Interviewer: What surface does the binder cover?

Designer: A patch of strands and loops on an EfeO-type cupredoxin-like domain-containing protein from Alphaproteobacteria. It is rich in glutamates, with hydrophobic and basic side chains among them.

Interviewer: The target sequence is: MLYFMICALAAALPAYAGGFVEVDLIIKDHKFHPETLKLPAGKKIRITVHNQDSTIEEFESIDLKREKIVLGNSKARVILAPLKPGTYKFFGEFHEETAQGKIVVEQETGKDV

The starting nanobody is: EVQLVESGGGLVKPGGSLRLSCAASGRTSSDYKMAWFRQAPGKEREFVSAIRAFDATKYADSVKGRFTISRDNAKNSLYLQMNSLRAEDTAVYYCAAAKRYFSAFRVENYIYWGQGTLVTVSS

Predicted complex (target, then binder):
């Protein structure tokens, strides 16, 4: 009997792995990369902020009500409760002229009938 | 509500040192950012220094290497050690508090101000 393993590489169901959408954000040359993050509405988000500069930075946002120091050559995590569709600005408090960014939250609409 | 009281100003010769203190009363540490500003005669109020979590600090370029900010959270106190003072450091020095999530480096974000303490650097 030939063993036939069906590699159904169904891209996993958007697997709810602990309930977080995971995203990376890079600080380099006193800027955020990418400057615009697109995220789904209604889901918990975990942002891992990687500071590749040797200088201290702070991810900061009045829109998100979050502030998080990120030491040089280190990382920190920012947790977001589910957001409604909209644009949420953030900045780096220690390098405001260059470290600017935004999160664009969109309703997922790819519904099949 | 926050009340801020500065002390330690005075007359000092160029090259001298002063230590400013700011005593805060009311609720300050977790809800507000604290900083030092100064205003020289005929000039706009300008940022001097701020301290944040993990003792992260920022200084105006004009005071870097000469001034040191510190704090004592248990006493709700902010300090500014001023060394190698120059005539251009003559100003009224203010302790101020801003709400969190706003930049600590912009004067317009500060809602509580002390009455100020005068520092005069003169021969």
């Amino acid at each position: 009997m030939l063993y036939f393993m069906i590699c159904a590489l169904a891209a996993a169901l958007p697997a709810y792995a602990g309930g977080f959408v995971e995203v990376d954000l890079i600080i380099k040359d006193h800027k955020f990369h990418p400057e615009t993050l697109k995220l789904p509405a209604g889901k918990k988000i975990r942002i891992t902020v990687h500071n590749q500069d040797s200088t201290i930075e702070e991810f900061e946002s009045i829109d998100l009500k979050r502030e998080k120091i990120v030491l040089g050559n280190s990382k920190a995590r920012v947790i977001l409760a589910p957001l409604k569709p909209g644009t949420y600005k953030f900045f780096g408090e220690f390098h405001e002229e260059t470290a600017q960014g935004k999160i664009v939250v969109e309703q997922e609409t790819g519904k099949d009938v | 509500e926050v009340q801020l009281v500065e002390s330690g100003g005075g007359l000092v010769k160029p090259g001298g040192s002063l230590r400013l203190s700011c005593a805060a009363s009311g609720r300050t540490s977790s809800d507000y950012k604290m900083a030092w500003f100064r205003q020289a005669p005929g000039k706009e109020r300008e940022f001097v220094s701020a301290i944040r979590a993990f003792d992260a600090t920022k200084y105006a370029d004009s005071v870097k290497g000469r001034f040191t900010i510190s704090r004592d959270n248990a006493k709700n106190s902010l300090y500014l050690q001023m060394n190698s003072l120059r005539a251009e450091d003559t100003a009224v020095y203010y302790c101020a508090a801003a709400k969190r999530y706003f930049s600590a480096f912009r004067v317009e974000n500060y809602i509580y101000w002390g009455q100020g303490t005068l520092v005069t650097v003169s021969s």

How do they meet?

Designer: All structures and outcomes here are computational estimates, with nothing measured. Numbering runs sequentially along each chain, without an antibody scheme. The binder's K33 in CDR1, R52 in CDR2 and R106 in CDR3 form salt bridges with target glutamates, while its Y101 lies against target I62, K65, R66 and E67. Each design builds on the best so far, the parent.

Interviewer: What do R52K and Y101V do together?

Designer: They are predicted to weaken binding. In the parent, R52 pairs with target E58, E67 and E93, and Y101 packs broadly. Lysine keeps the charge with fewer hydrogen-bond donors, and valine lacks the ring. The design has no reliable pose, and the two effects cannot be separated.

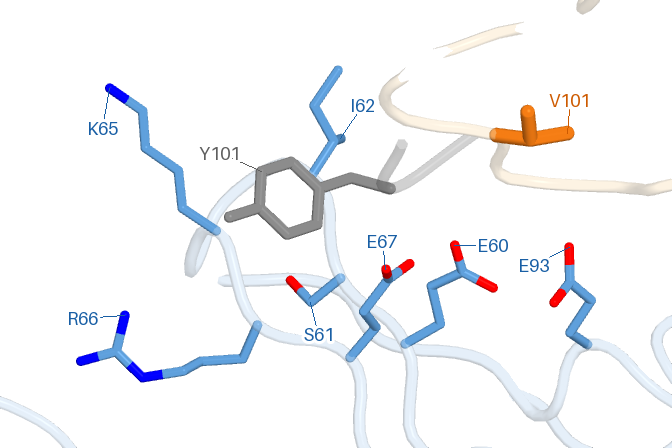
Y101V overlaid on the parent's pose, with the old side chain gray, the new one orange and target residues, including I62, K65 and R66, blue. Here and below, any dashes link polar atoms that lie close in one sampled model; the text counts only contacts that most of the models share.

Interviewer: And F54E, in CDR2?

Designer: Predicted affinity is about level, so the parent stays. Either side chain only grazes target I69, which may explain why the new charge matters little.

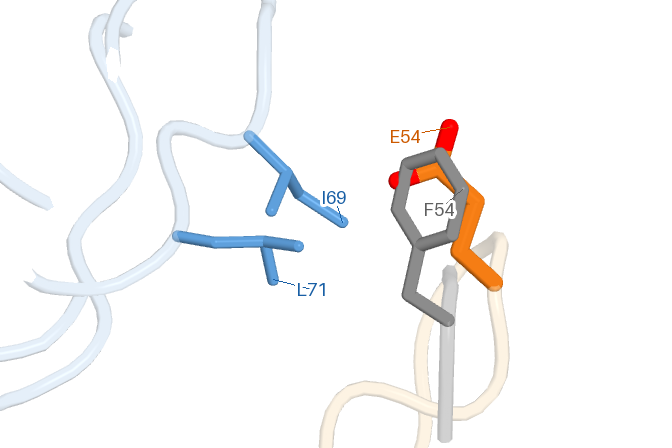
F54E beside target I69 and L71.

Interviewer: How about K58I with F102H?

Designer: The calculation disfavors the pair. In the parent, K58 in CDR2 rests on target F94, and F102 in CDR3 on target I62. One loses its charge and the other becomes more polar, but without a dependable pose neither can be singled out.

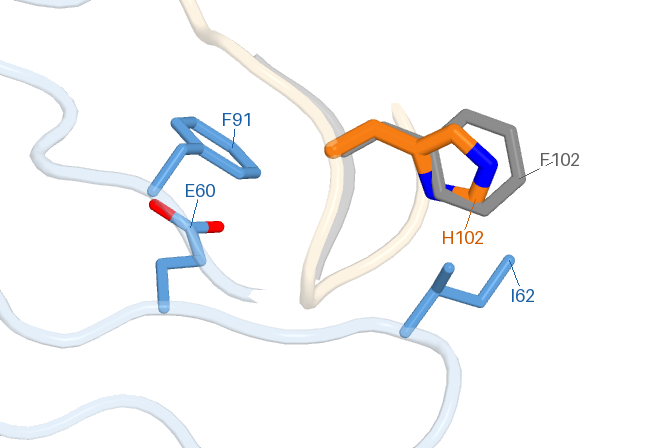
F102H with target E60, I62 and F91.

Interviewer: What does R52L do?

Designer: It is predicted to destabilize the complex. Leucine cannot form arginine's salt bridges to target E58, E67 and E93. This parent may depend on them, though the new arrangement is uncertain.

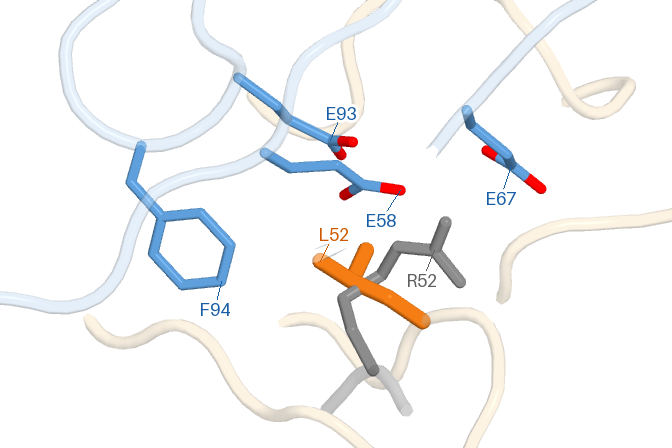
R52L with target E58, E67, E93 and F94.

Interviewer: And K33R?

Designer: Predicted affinity falls. The binder's lysine pairs with target E60, E67 and E93. Arginine keeps the charge yet yields no trustworthy pose, suggesting that its broader tip fits this cluster less well.

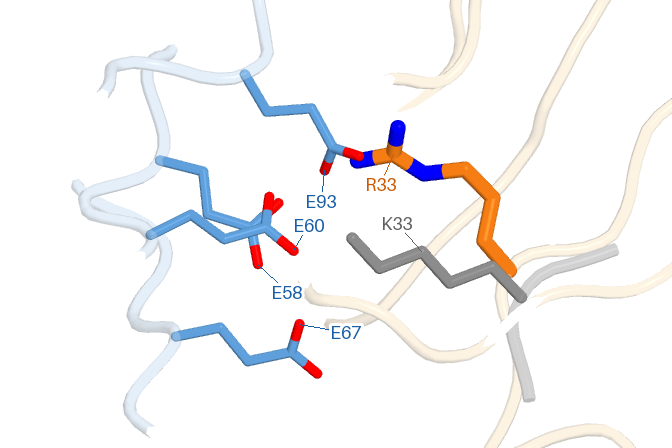
K33R overlaid on the parent's pose, near target E60, E67 and E93.

Interviewer: What about Y101V alone?

Designer: It is disfavored by the calculation. Tyrosine spans target I62, K65, R66 and E67 and hydrogen-bonds to the backbone of K65. Short, branched valine probably cannot cover that surface, although its placement is unresolved.

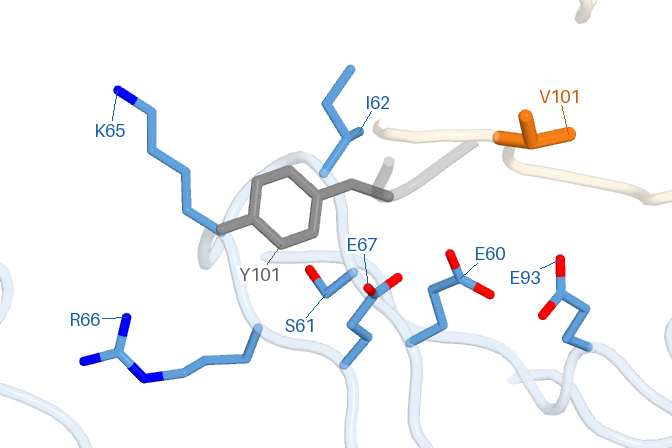
Y101V overlaid on the parent's pose, near target I62, K65, R66 and E67.

Interviewer: How does A104E fare, in CDR3?

Designer: It is predicted to weaken binding. Alanine's backbone hydrogen-bonds to target E93. No clear pose emerges for glutamate, but it would bring bulk and negative charge to an already acidic patch.

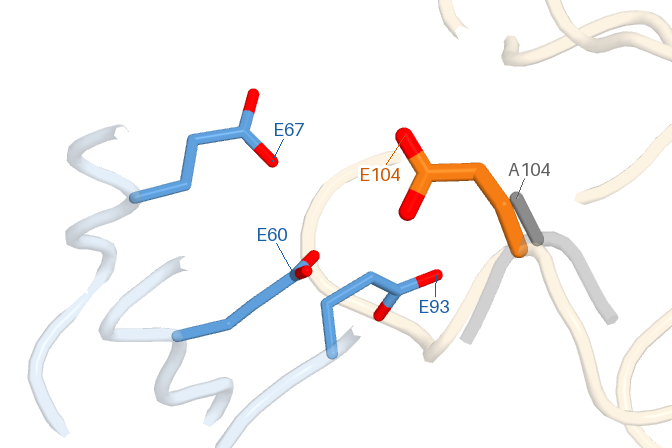
A104E with target E60, E67 and E93.

Interviewer: And next door, F105I?

Designer: Predicted affinity drops. Phenylalanine lies against target E93 and F94. Isoleucine stays hydrophobic but branches near the backbone, which might suit the loop poorly. The modelled complex is too uncertain to say.

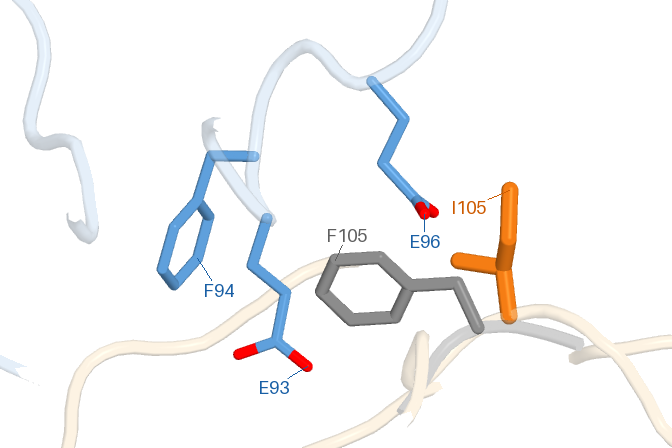
F105I overlaid on the parent's pose, near target E93, F94 and E96.

Interviewer: What about F105S?

Designer: It is predicted to stabilize the complex, and this design becomes the parent. Serine trades the ring's packing for a hydrogen bond to target E96. Binder K58 gains salt bridges to target E93 and E96, while binder K33 loses its bridge to target E67. A small polar residue seems to suit this acidic loop better than either hydrophobic one.

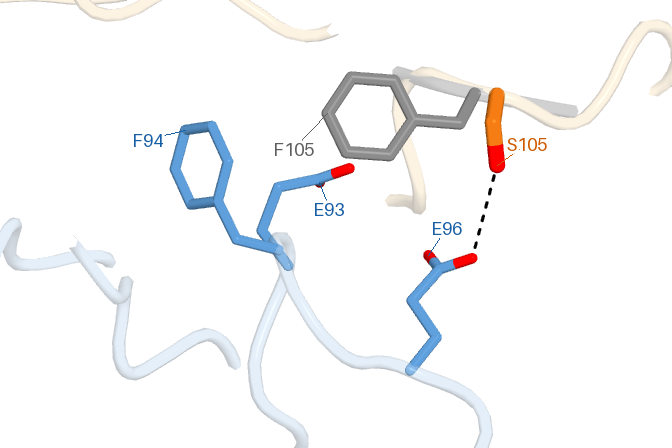
F105S with target E93, F94 and E96.

Interviewer: What does R52L do on this parent?

Designer: Predicted affinity rises, and the substitution is kept. Leucine gives up salt bridges to target E58 and E67 and settles against target F94. Only F105S separates this design from the earlier R52L, so the background decides the outcome. Perhaps the new bridges from binder K58 make the arginine dispensable.

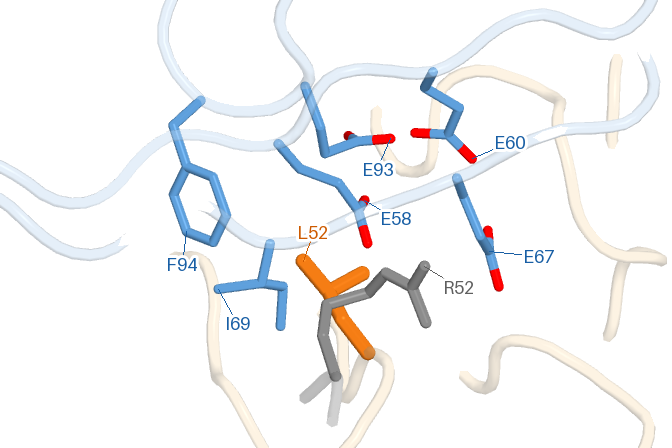
R52L with target E58, E67 and F94.

Interviewer: And A104G with R106Q?

Designer: The calculation disfavors them. Glycine retains the backbone bond to target E93, while glutamine replaces a salt bridge to target E96 with a neutral hydrogen bond. The cost could come from lost charge, a looser loop or both.

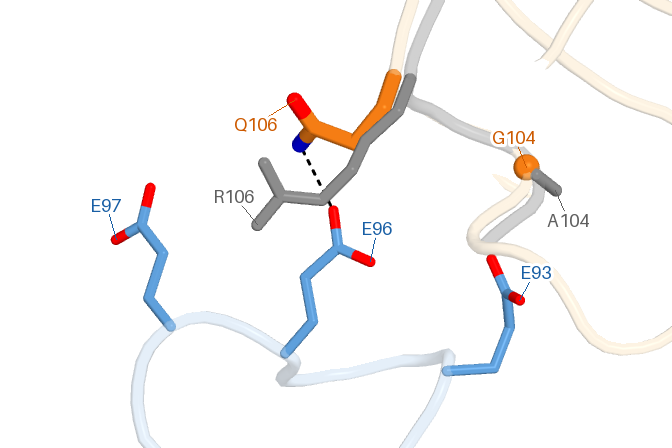
A104G and R106Q with target E93, E96 and E97.

Interviewer: What happens with F102N?

Designer: Predicted binding is essentially unchanged, and the parent stays. The ring's packing against target I62 gives way to glancing contacts, so it appears to contribute little.

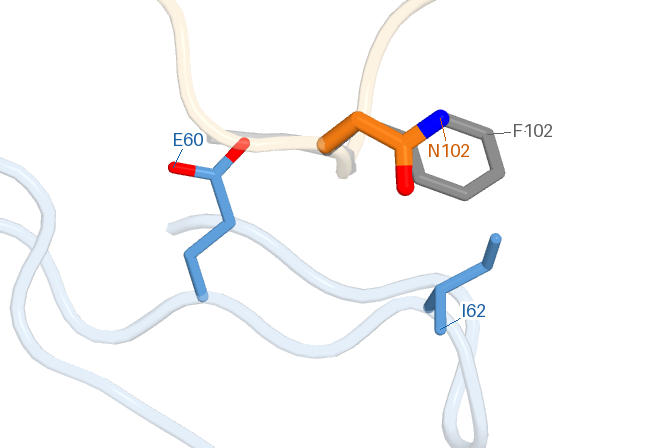
F102N beside target E60 and I62.

Interviewer: How about A104K?

Designer: It is predicted to destabilize the complex. The new lysine keeps the backbone bond and forms salt bridges with target E58, E60 and E67, but binder K33 loses its bridges to target E60 and E93. The two lysines may compete for one acidic cluster, so added contacts need not be a net gain.

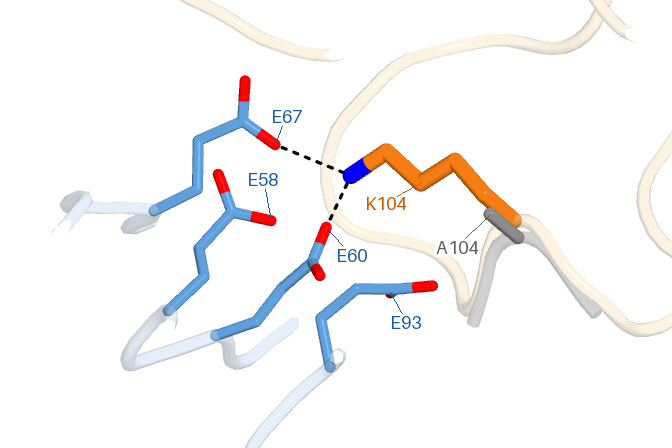
A104K with target E58, E60, E67 and E93.

Interviewer: And A104N?

Designer: Predicted affinity falls sharply. The binder can no longer be placed reliably, so the fate of its backbone bond to target E93 is unknown. With acidic, basic and neutral replacements all disfavored, size looks like the shared problem.

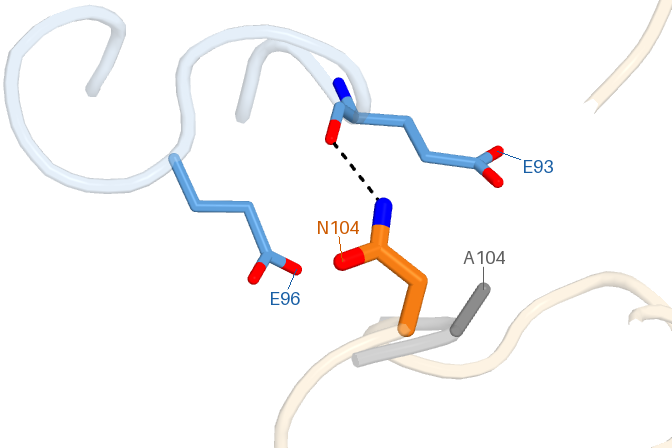
A104N near target E93 and E96.

Interviewer: What do Y101F and F102V do together?

Designer: They are predicted to strengthen binding, and both carry forward. Binder F101 loses tyrosine's hydrogen bond to target K65, keeps the ring packing and gains a backbone-to-backbone bond with target I62. Binder V102 only brushes the surface. The hydroxyl seems dispensable, but neither substitution can take the credit alone.

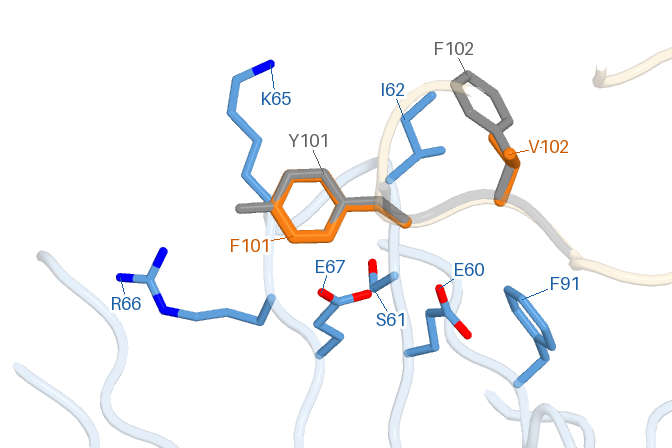
Y101F and F102V with target I62, K65, R66, E67 and F91.

Interviewer: And F101G?

Designer: The calculation strongly disfavors it. Glycine makes backbone bonds to target E60 and E67, but the packing across target I62, K65, R66 and E67 disappears. As with valine, the result points to a need for the ring.

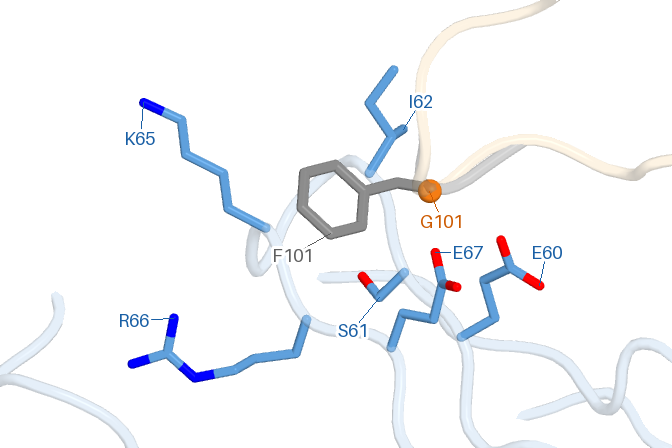
F101G with target E60, I62, K65, R66 and E67.

Interviewer: How does F54E fare on the current parent?

Designer: It is predicted to stabilize the complex and is retained. Phenylalanine has no steady contact here, whereas glutamate lies against target K68 and I69, forming a salt bridge with the first and a hydrogen bond to the backbone of the second. Binder A53 also gains a backbone bond to target E58. The intervening substitutions may position CDR2 to make contacts it misses in the earlier F54E design.

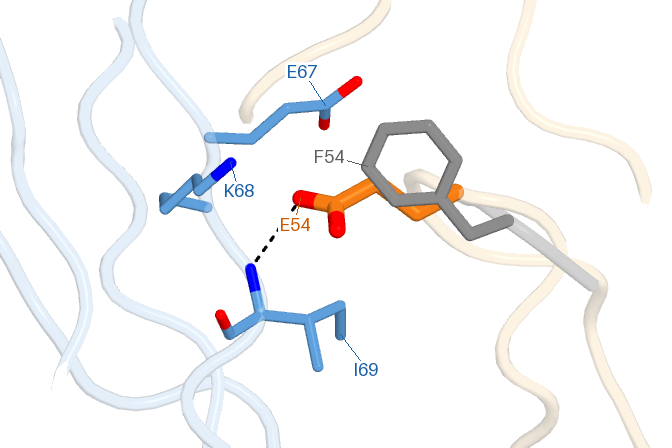
F54E with target E67, K68 and I69.

Interviewer: What about L52Y?

Designer: Predicted affinity falls steeply. Tyrosine keeps leucine's packing against target E93 and F94 and adds a hydrogen bond to E93. However, binder A53 loses its contacts with target E58 and E67, and binder E54 loses its bridge to target K68. The larger ring probably displaces its CDR2 neighbors.

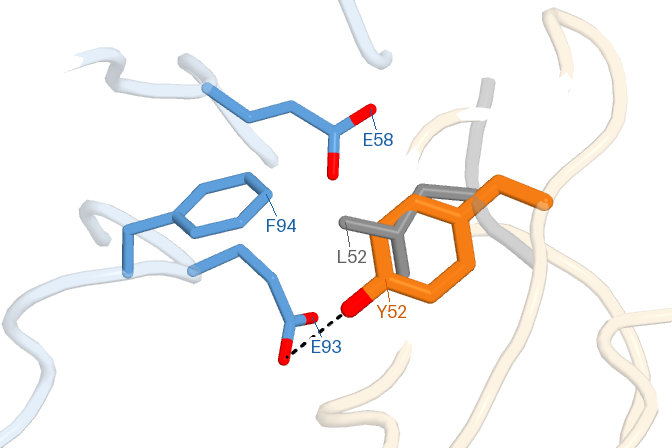
L52Y with target E58, E93 and F94.

Interviewer: Which design is best overall?

Designer: The one carrying R52L, F54E, Y101F, F102V and F105S. The calculation favors it over the start by a wide margin and models its interface confidently.

Its sequence is: EVQLVESGGGLVKPGGSLRLSCAASGRTSSDYKMAWFRQAPGKEREFVSAILAEDATKYADSVKGRFTISRDNAKNSLYLQMNSLRAEDTAVYYCAAAKRFVSASRVENYIYWGQGTLVTVSS

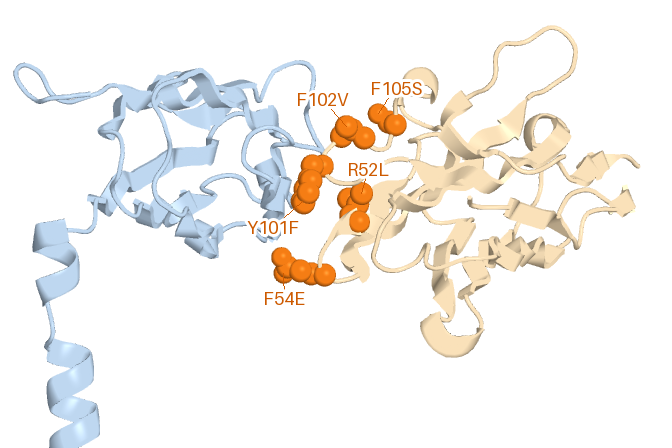
The final complex, with the target pale blue, the binder pale orange and side chains that differ from the start as orange spheres.

Interviewer: So what does this target want from a binder?

Designer: The predictions favor precisely placed charges: binder K33 against target E60 and E93, K58 against target E93 and E96, R100 against target E67, R106 against target E96, and E54 against target K68. They favor an aromatic ring at binder position 101, spanning target S61, I62 and K65 to E67, while position 102 seems tolerant. Along the target's acidic loop they prefer small residues, with alanine at binder position 104 and serine at 105. Once that serine is present, leucine is favored at 52, against target F94.

They disfavor removing the ring at 101, enlarging 104, or placing arginine at 33, tyrosine at 52 or isoleucine at 105. An extra contact is best avoided when it costs other binder residues theirs.